Q: The target is a nucleotidyltransferase domain-containing protein from Acidobacteriaceae, possibly just one domain of it: MRLTMLTAEQVRSTLETLSPTEEKVDLAVRTAIEIARPSRVILFGSWPRGEARWDSDLDLAVLVEDEYEAEIPLRRRQLRRKLDEIPMSIDLVFTTESCAKSFLDSINSIYFKILREGKTVYERDVSNQSANSAA

The starting design is a 75-residue minibinder: NNNPDNGTMTREIKLLREALRKLADPKTPYDEKISIAKRIMDLYAADPGPETDQIAETAKSVYDVSKAEKAAAAQ

Backbone model:
């Protein structure tokens, strides 16, 4: 093995410790649900397609109902702080349902990838929300 | 705003990933490899932890190998 190949192998080994895993992804999704209180959490990109490699990001979309738009800066900051404790690269998209939908006709838009190609891993149950409003 | 806020961990991983890809590219000049590796070592020298120690150790290995390869190529 050449010295240059040993260096490349050392780089790959280091980056593999920071790669997505089922355990880390599950933790990231649970954290997003708890901290952001979203309408939907959607995984997109290579991970949900089963195409993730040692150097892949986790692409995570967090959508809230439009009525919570003003809370996004605070919730996003709180979520990002917790996600930074997980040793992997997470690309976070945090927006409203209507903002994401407004870009559905733009095939180059990240929101097209989220809504047309993504995998919804959490969606709020609005029927239970109505049942609990008497409190 | 469509530009998501990436956290510190994500930004550091992305920058490290790009820098390390340059270090692995045989077309990257030796002086550039040495410079990138030194910056990574300096960046993580004062930030101990399991992941940061591994990053710094990898950068030091690349630095030493690149200097040796540069010296060999100068002959």
């Amino acid at each position: 093995m050449r010295l240059t190949m040993l260096t490349a192998e050392q780089v790959r080994s280091t980056l593999e410790t920071l790669s997505p895993t089922e355990e880390k992804v599950d933790l990231a999704v649970r954290t997003a649900i708890e901290i952001a209180r979203p309408s939907r959490v959607i995984l997109f990109g290579s991970w949900p397609r089963g195409e993730a490699r040692w150097d892949s990001d986790l692409d995570l979309a967090v959508l809230v109902e439009d009525e919570y738009e003003a809370e996004i800066p605070l919730r996003r900051r709180q979520l990002r702080r917790k996600l930074d404790e997980i040793p992997m690269s997470i690309d976070l998209v945090f927006t409203t349902e209507s903002c994401a939908k407004s870009f559905l006709d733009s095939i180059n838009s990240i929101y097209f990838k989220i809504l047309r190609e993504g995998k919804t891993v959490y969606e709020r149950d609005v029927s239970n929300q109505s049942a609990n409003s008497a409190a | 705003n469509n530009n998501p806020d990436n956290g510190t961990m994500t930004r550091e991983i992305k920058l490290l990933r790009e820098a390390l890809r340059k270090l692995a590219d045989p077309k990257t000049p030796y002086d550039e490899k040495i410079s990138i590796a030194k910056r990574i070592m300096d960046l993580y020298a004062a930030d101990p932890g399991p992941e940061t120690d591994q990053i710094a150790e990898t950068a030091k290995s690349v630095y030493d190998v690149s200097k040796a390869e540069k010296a060999a190529a100068a002959q």

How does it sit on the target?

A: It has no reliably predicted placement, so its contacts are unknown. All structures and outcomes here are computed, and none is confirmed by experiment.

Q: What does V65I do in the binder's third helix?

A: Val65 has no known partner. Predicted affinity stays about the same, and the starting design is kept. Ile65, larger by a methylene, rests against the target's Leu3, but this hydrophobic contact brings no evident benefit.

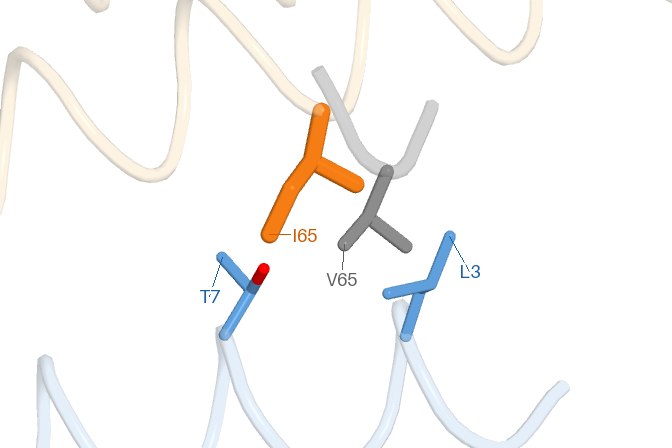
V65I near the target's Leu3 and Thr7, with the old side chain gray, the new one orange and target residues blue. The close-ups each come from a single predicted structure, whose polar contacts are dashed; the description keeps to bonds found in a majority of the models.

Q: What about P4K in the N-terminal loop, with E69G in the third helix?

A: Neither original residue can be placed on the target. Predicted binding is essentially unchanged, so both changes are dropped. Lys4 lies against the target's Phe44, Asp91 and Ile110 and forms salt bridges with Asp59 and Asp91, while Gly69 has no consistent partner. Plausible charge pairs evidently need not improve a design.

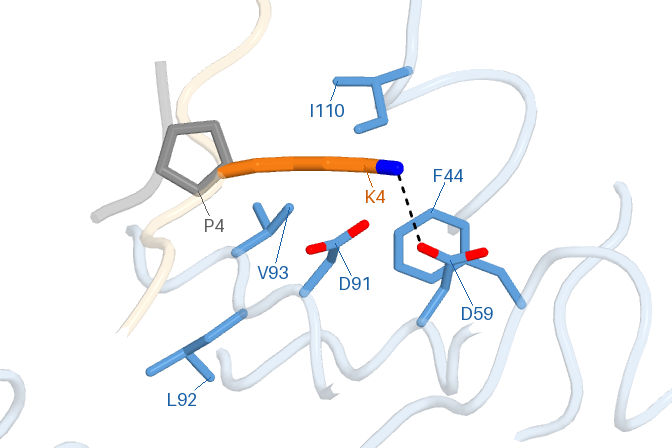
P4K with target residues including Phe44, Asp59, Asp91 and Ile110.

Q: And E51M with E69R, both in the third helix?

A: These remove two acidic side chains with unknown partners. The variant is expected to bind about as well as the start, which stays. Its placement is also uncertain, leaving no contacts to interpret.

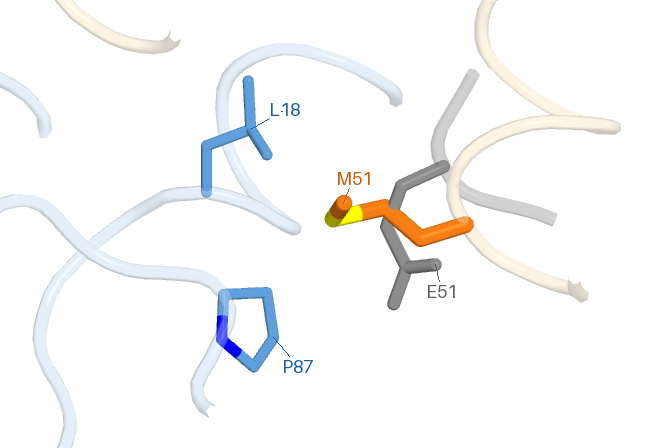
E51M near the target's Leu18 and Pro87.

Q: How does G7Y fare in the N-terminal loop?

A: Gly7 has no established contact. The result is a predicted loss, and the change is discarded. The variant has no dependable pose either. Glycine allows backbone angles that tyrosine disfavors, which may matter in this loop.

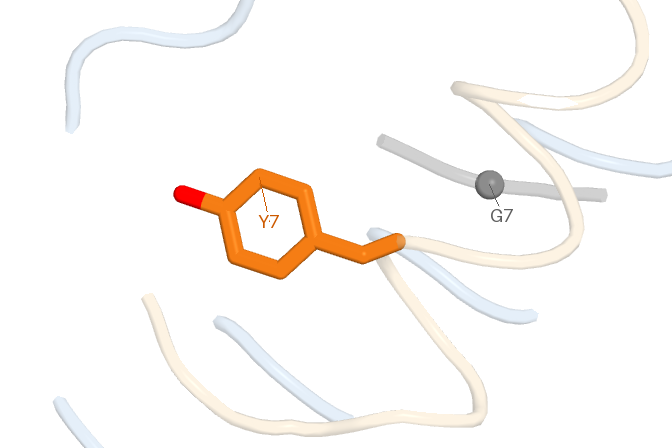
G7Y with the old binder overlaid on the new pose and no target residue close enough to draw.

Q: What happens with R17K in the first helix and V65T in the third?

A: Neither Arg17 nor Val65 has a known partner. Predicted affinity is lower, so the start remains. One change keeps a positive charge and the other adds a hydroxyl, but without a settled pose or separate variants, neither can be blamed.

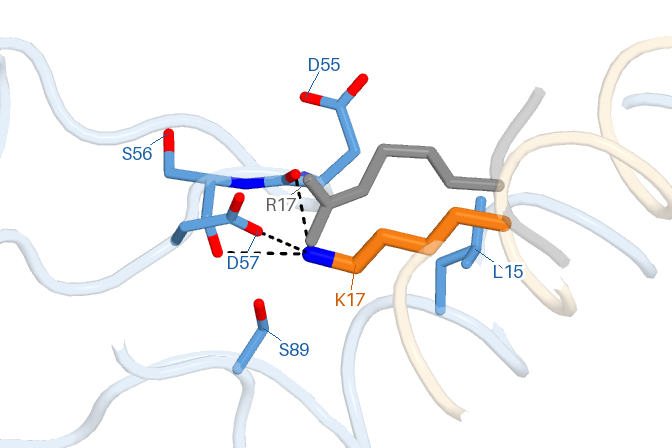
R17K near the target's Leu15, Asp55, Ser56, Asp57 and Ser89.

Q: What about D5K in the loop, with R17M?

A: The contacts of Asp5 and Arg17 are undefined. Reversing one charge and removing the other makes little predicted difference, and neither change is kept. The binder still has no clear position, so this says little about either residue in a formed interface.

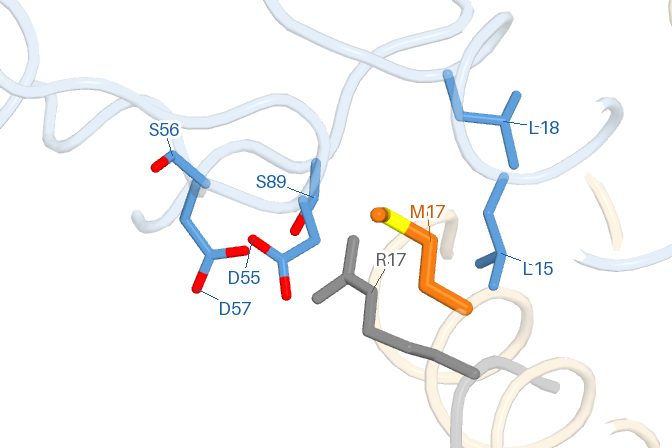
R17M with target residues including Leu15, Leu18, Asp55 and Asp57.

Q: And N2I, close to the N-terminus?

A: Asn2 has no identifiable partner. Predicted affinity holds level, and the start is retained. The added hydrophobic side chain leaves the placement unresolved.

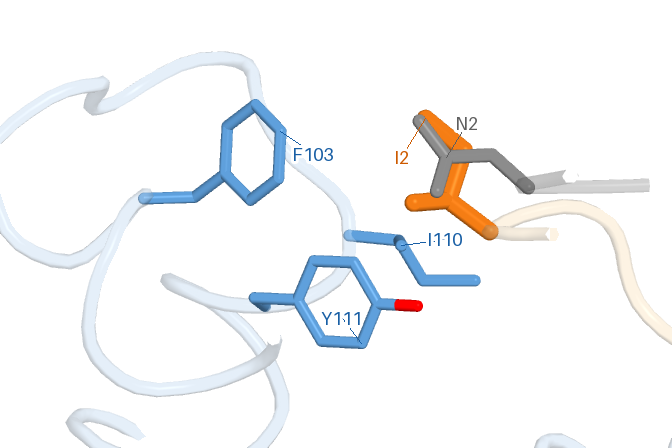
N2I near the target's Phe103, Ile110 and Tyr111.

Q: What if G7Y is paired with K14L in the first helix?

A: Gly7 and Lys14 both lack known contacts. The pair is predicted to diminish binding and is set aside. No reliable pose emerges. Since G7Y alone also gives a predicted loss, the part played by Leu14 is unclear.

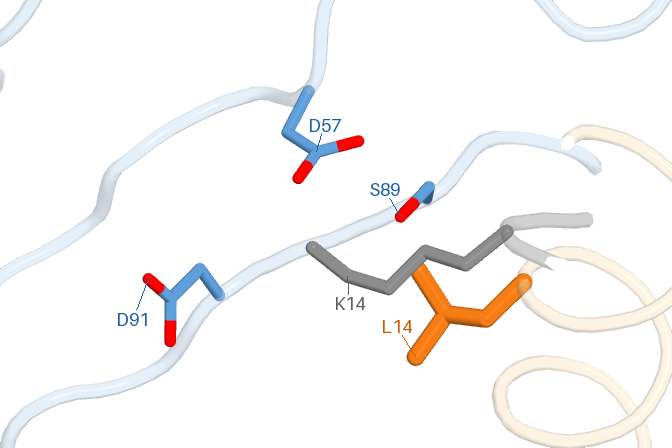
K14L near the target's Asp57, Ser89 and Asp91.

Q: How about N6D in the loop, with Q54P in the third helix?

A: Neither Asn6 nor Gln54 has a defined partner. This variant is expected to be a stronger binder and becomes the best design so far. It now has a credible pose, in which Asp6 sits near the target's like-charged Asp91 and Pro54 just grazes Thr14. Those contacts do not explain the gain. Proline might alter the shape of the helix near its start, but the two changes cannot be separated.

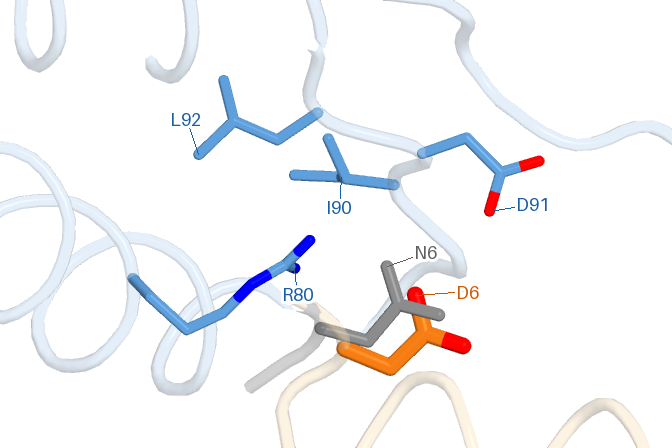
N6D near the target's Arg80, Ile90, Asp91 and Leu92.

Q: On that background, what do D5Y and T58H do?

A: The binder's Asp5 lies against the target's Arg76, forms a salt bridge with it, and hydrogen-bonds through its backbone to Arg80. Thr58, in the third helix, touches the target's Val11 and hydrogen-bonds to Thr14. Replacing both gives a large predicted loss, and the variant is dropped. The pose becomes uncertain. Tyrosine cannot make the salt bridge, and histidine may crowd the target's helix, so either could be responsible.

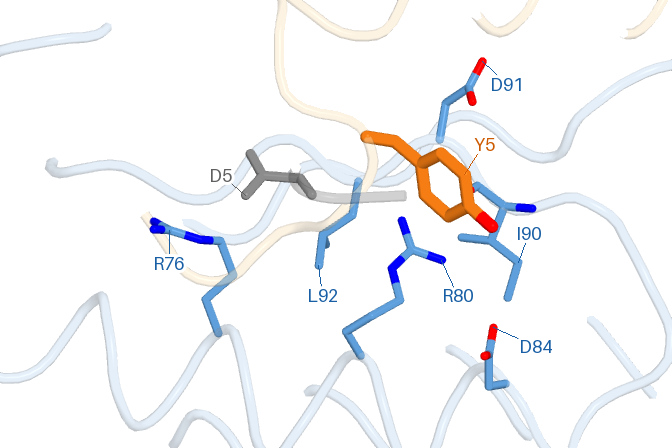
D5Y overlaid on the earlier pose, with target residues including Arg76, Arg80 and Asp91.

Q: And T58S with D64K, both in the third helix?

A: Thr58 has those contacts with Val11 and Thr14, while Asp64 has no lasting one. Predicted affinity is far lower, so neither change stays. Again the placement is lost. Serine keeps the hydroxyl but lacks threonine's methyl group, which may be needed against Val11, though the charge reversal at 64 could also contribute.

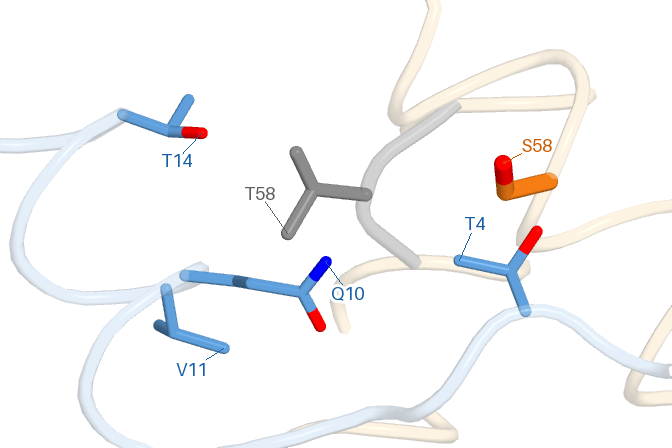
T58S overlaid on the earlier pose, near the target's Thr4, Gln10, Val11 and Thr14.

Q: What does A24E do at the end of the first helix?

A: Ala24 makes no consistent contact with the target. The change is predicted to boost binding greatly and joins the best design so far. Glu24 forms a salt bridge with the target's Arg12, a likely reason, since alanine has neither the reach nor the charge. Elsewhere, the binder's Leu20 loses contact with Trp54 and its Asp47 comes near the like-charged Asp84, so the fit may also shift.

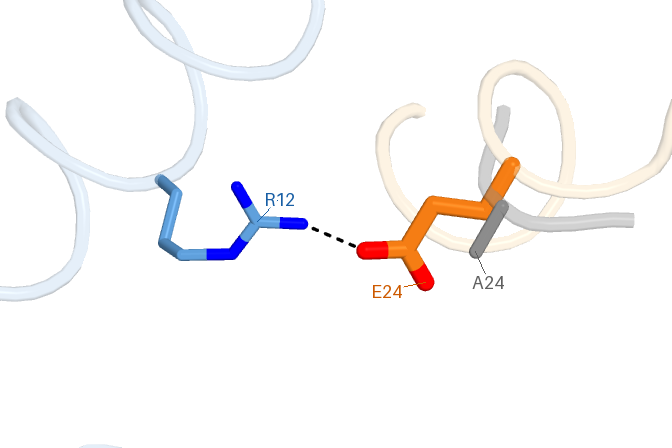
A24E beside the target's Arg12.

Q: What about T58V by itself?

A: Thr58 now nestles against the target's Gln10, Val11 and Thr14, hydrogen-bonding to the last. There is no appreciable predicted gain or loss, and threonine stays. Valine touches the same residues without the hydrogen bond. A compact, branched shape therefore seems to matter more than the hydroxyl, consistent with the serine and histidine variants.

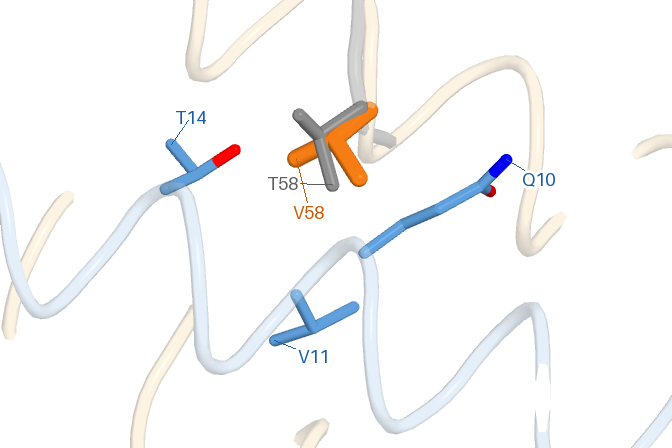
T58V against the target's Gln10, Val11 and Thr14.

Q: How does R17K fare alongside T52K in the third helix?

A: The binder's Arg17 touches the target's Leu15 and Asp55, hydrogen-bonds to the backbone of Asp55 and Ser56, and forms a salt bridge with Asp57. Thr52 has no regular partner. Predicted affinity is higher, and both changes are carried forward.

Lys17 keeps arginine's contacts except the bond to Ser56, while Lys52 adds a salt bridge with the target's Asp84. New hydrogen bonds also link the binder's Thr8 to Asp84 and its Glu69 to the backbone of Thr4. Lys52 may help by offsetting the negative charge where Asp47 approaches Asp84, but no variant isolates it. The earlier predicted loss with R17K involved another accompanying change and an unplaced binder.

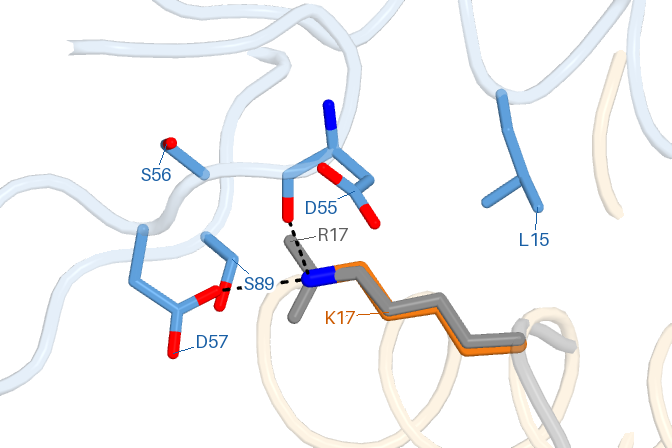
R17K near the target's Leu15, Asp55, Ser56, Asp57 and Ser89.

Q: What happens with E24A, plus E51N in the third helix?

A: In the best design so far, Glu24 no longer holds a steady contact, and Glu51 only brushes the target's Glu85 and Pro87. The variant is expected to be a much weaker binder and is discarded. It has no trustworthy pose. Those sparse contacts do not explain the drop, although it fits the earlier predicted gain from A24E. Glu24 may still attract Arg12 at a distance, and E51N may share the blame.

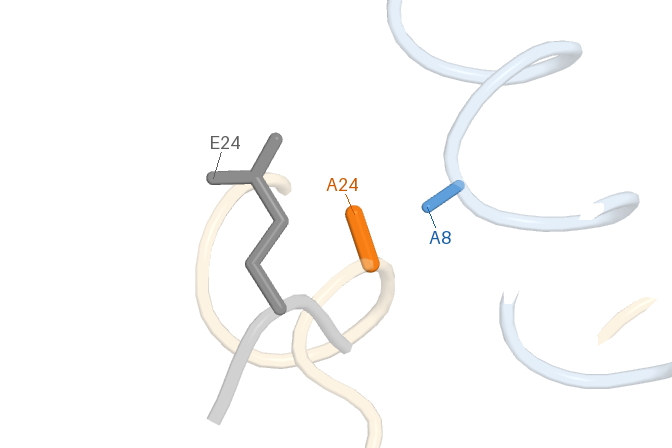
E24A overlaid on the earlier pose, near the target's Ala8.

Q: And K22A in the first helix, with T58V?

A: Lys22 has no persistent partner, while Thr58 still meets Gln10, Val11 and Thr14 and hydrogen-bonds to Thr14. Predicted binding hardly moves, so the changes are not kept. Ala22 likewise has no steady contact, and Val58 again fills threonine's place. Hydrogen bonds from the binder's Ser61 to Gln10 and from Glu69 to the Thr4 backbone disappear, suggesting that they contribute little.

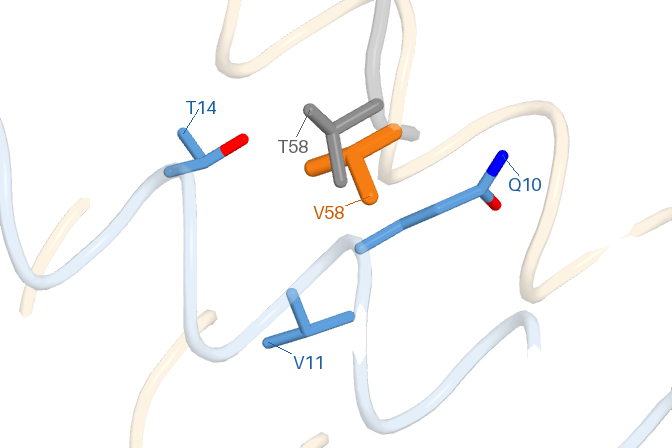
T58V beside the target's Gln10, Val11 and Thr14.

Q: What about D5K with E24Y?

A: Asp5 has its salt bridge to the target's Arg76 and backbone hydrogen bond to Arg80, while Glu24 has no stable contact. The pair causes a large predicted loss and is dropped. The pose is no longer reliable. Lys5 would face a like charge in Arg76, and Tyr24 gives up the negative charge near Arg12, so either may be at fault. D5K appeared harmless earlier, but in a design with no clear pose to lose.

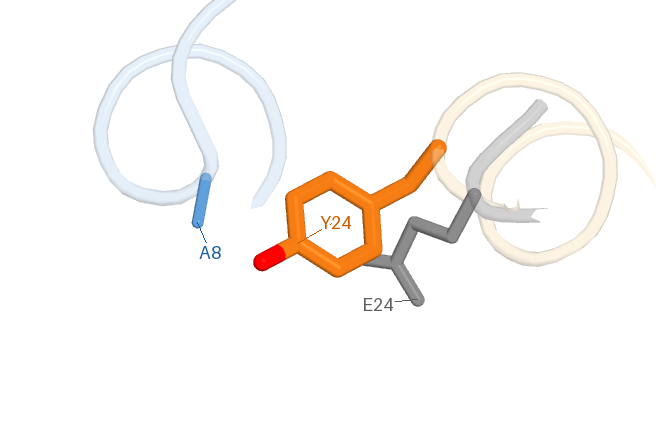
E24Y near the target's Ala8.

Q: Which design is best overall?

A: The one carrying N6D, R17K, A24E, T52K and Q54P: NNNPDDGTMTREIKLLKEALRKLEDPKTPYDEKISIAKRIMDLYAADPGPEKDPIAETAKSVYDVSKAEKAAAAQ

Its interface is confidently modelled, and its predicted affinity is far higher than the start's.

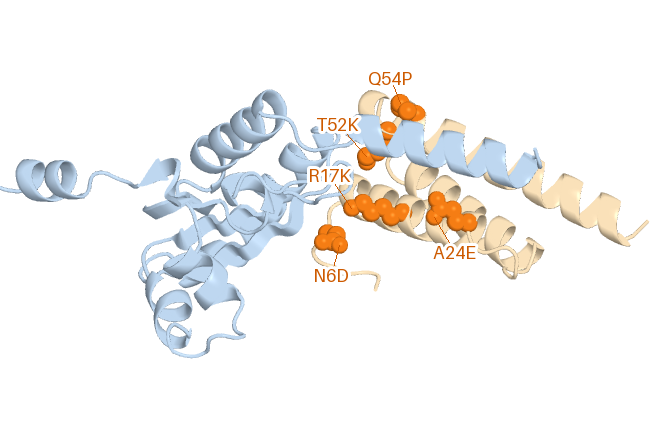
The whole final complex, with the target pale blue, the binder pale orange and side chains that differ from the start as orange spheres.

Q: What does this target want from a binder?

A: The predictions favor a largely hydrophobic center with matched charges around it. The binder's Ile13, Leu16, Leu20, Leu23, Ile55, Val62 and Val65 cover the target's N-terminal helical stretch from Leu3 to Leu18, while Met9, Thr10 and Ile13 meet its segment from Asp84 to Ile90. Most of these positions are never varied, so their importance is inferred from contacts. Position 58 suits a small, branched threonine or valine against Val11 and Thr14.

Around that center, the favored design has Asp5 and Asp6 facing the target's Arg76 and Arg80, and Lys14, Lys17 and Lys52 facing Asp91, Asp57 and Asp84. Glutamate at 24 has the clearest support from a single change, even though its bridge to Arg12 does not persist. Pro54 is retained, with its own contribution unknown.

The predictions argue against tyrosine at 7 in the starting design. Once the interface has formed, they also discourage removing the negative charge at 5 or 24 and putting serine or histidine at 58, though these latter warnings rest on paired changes.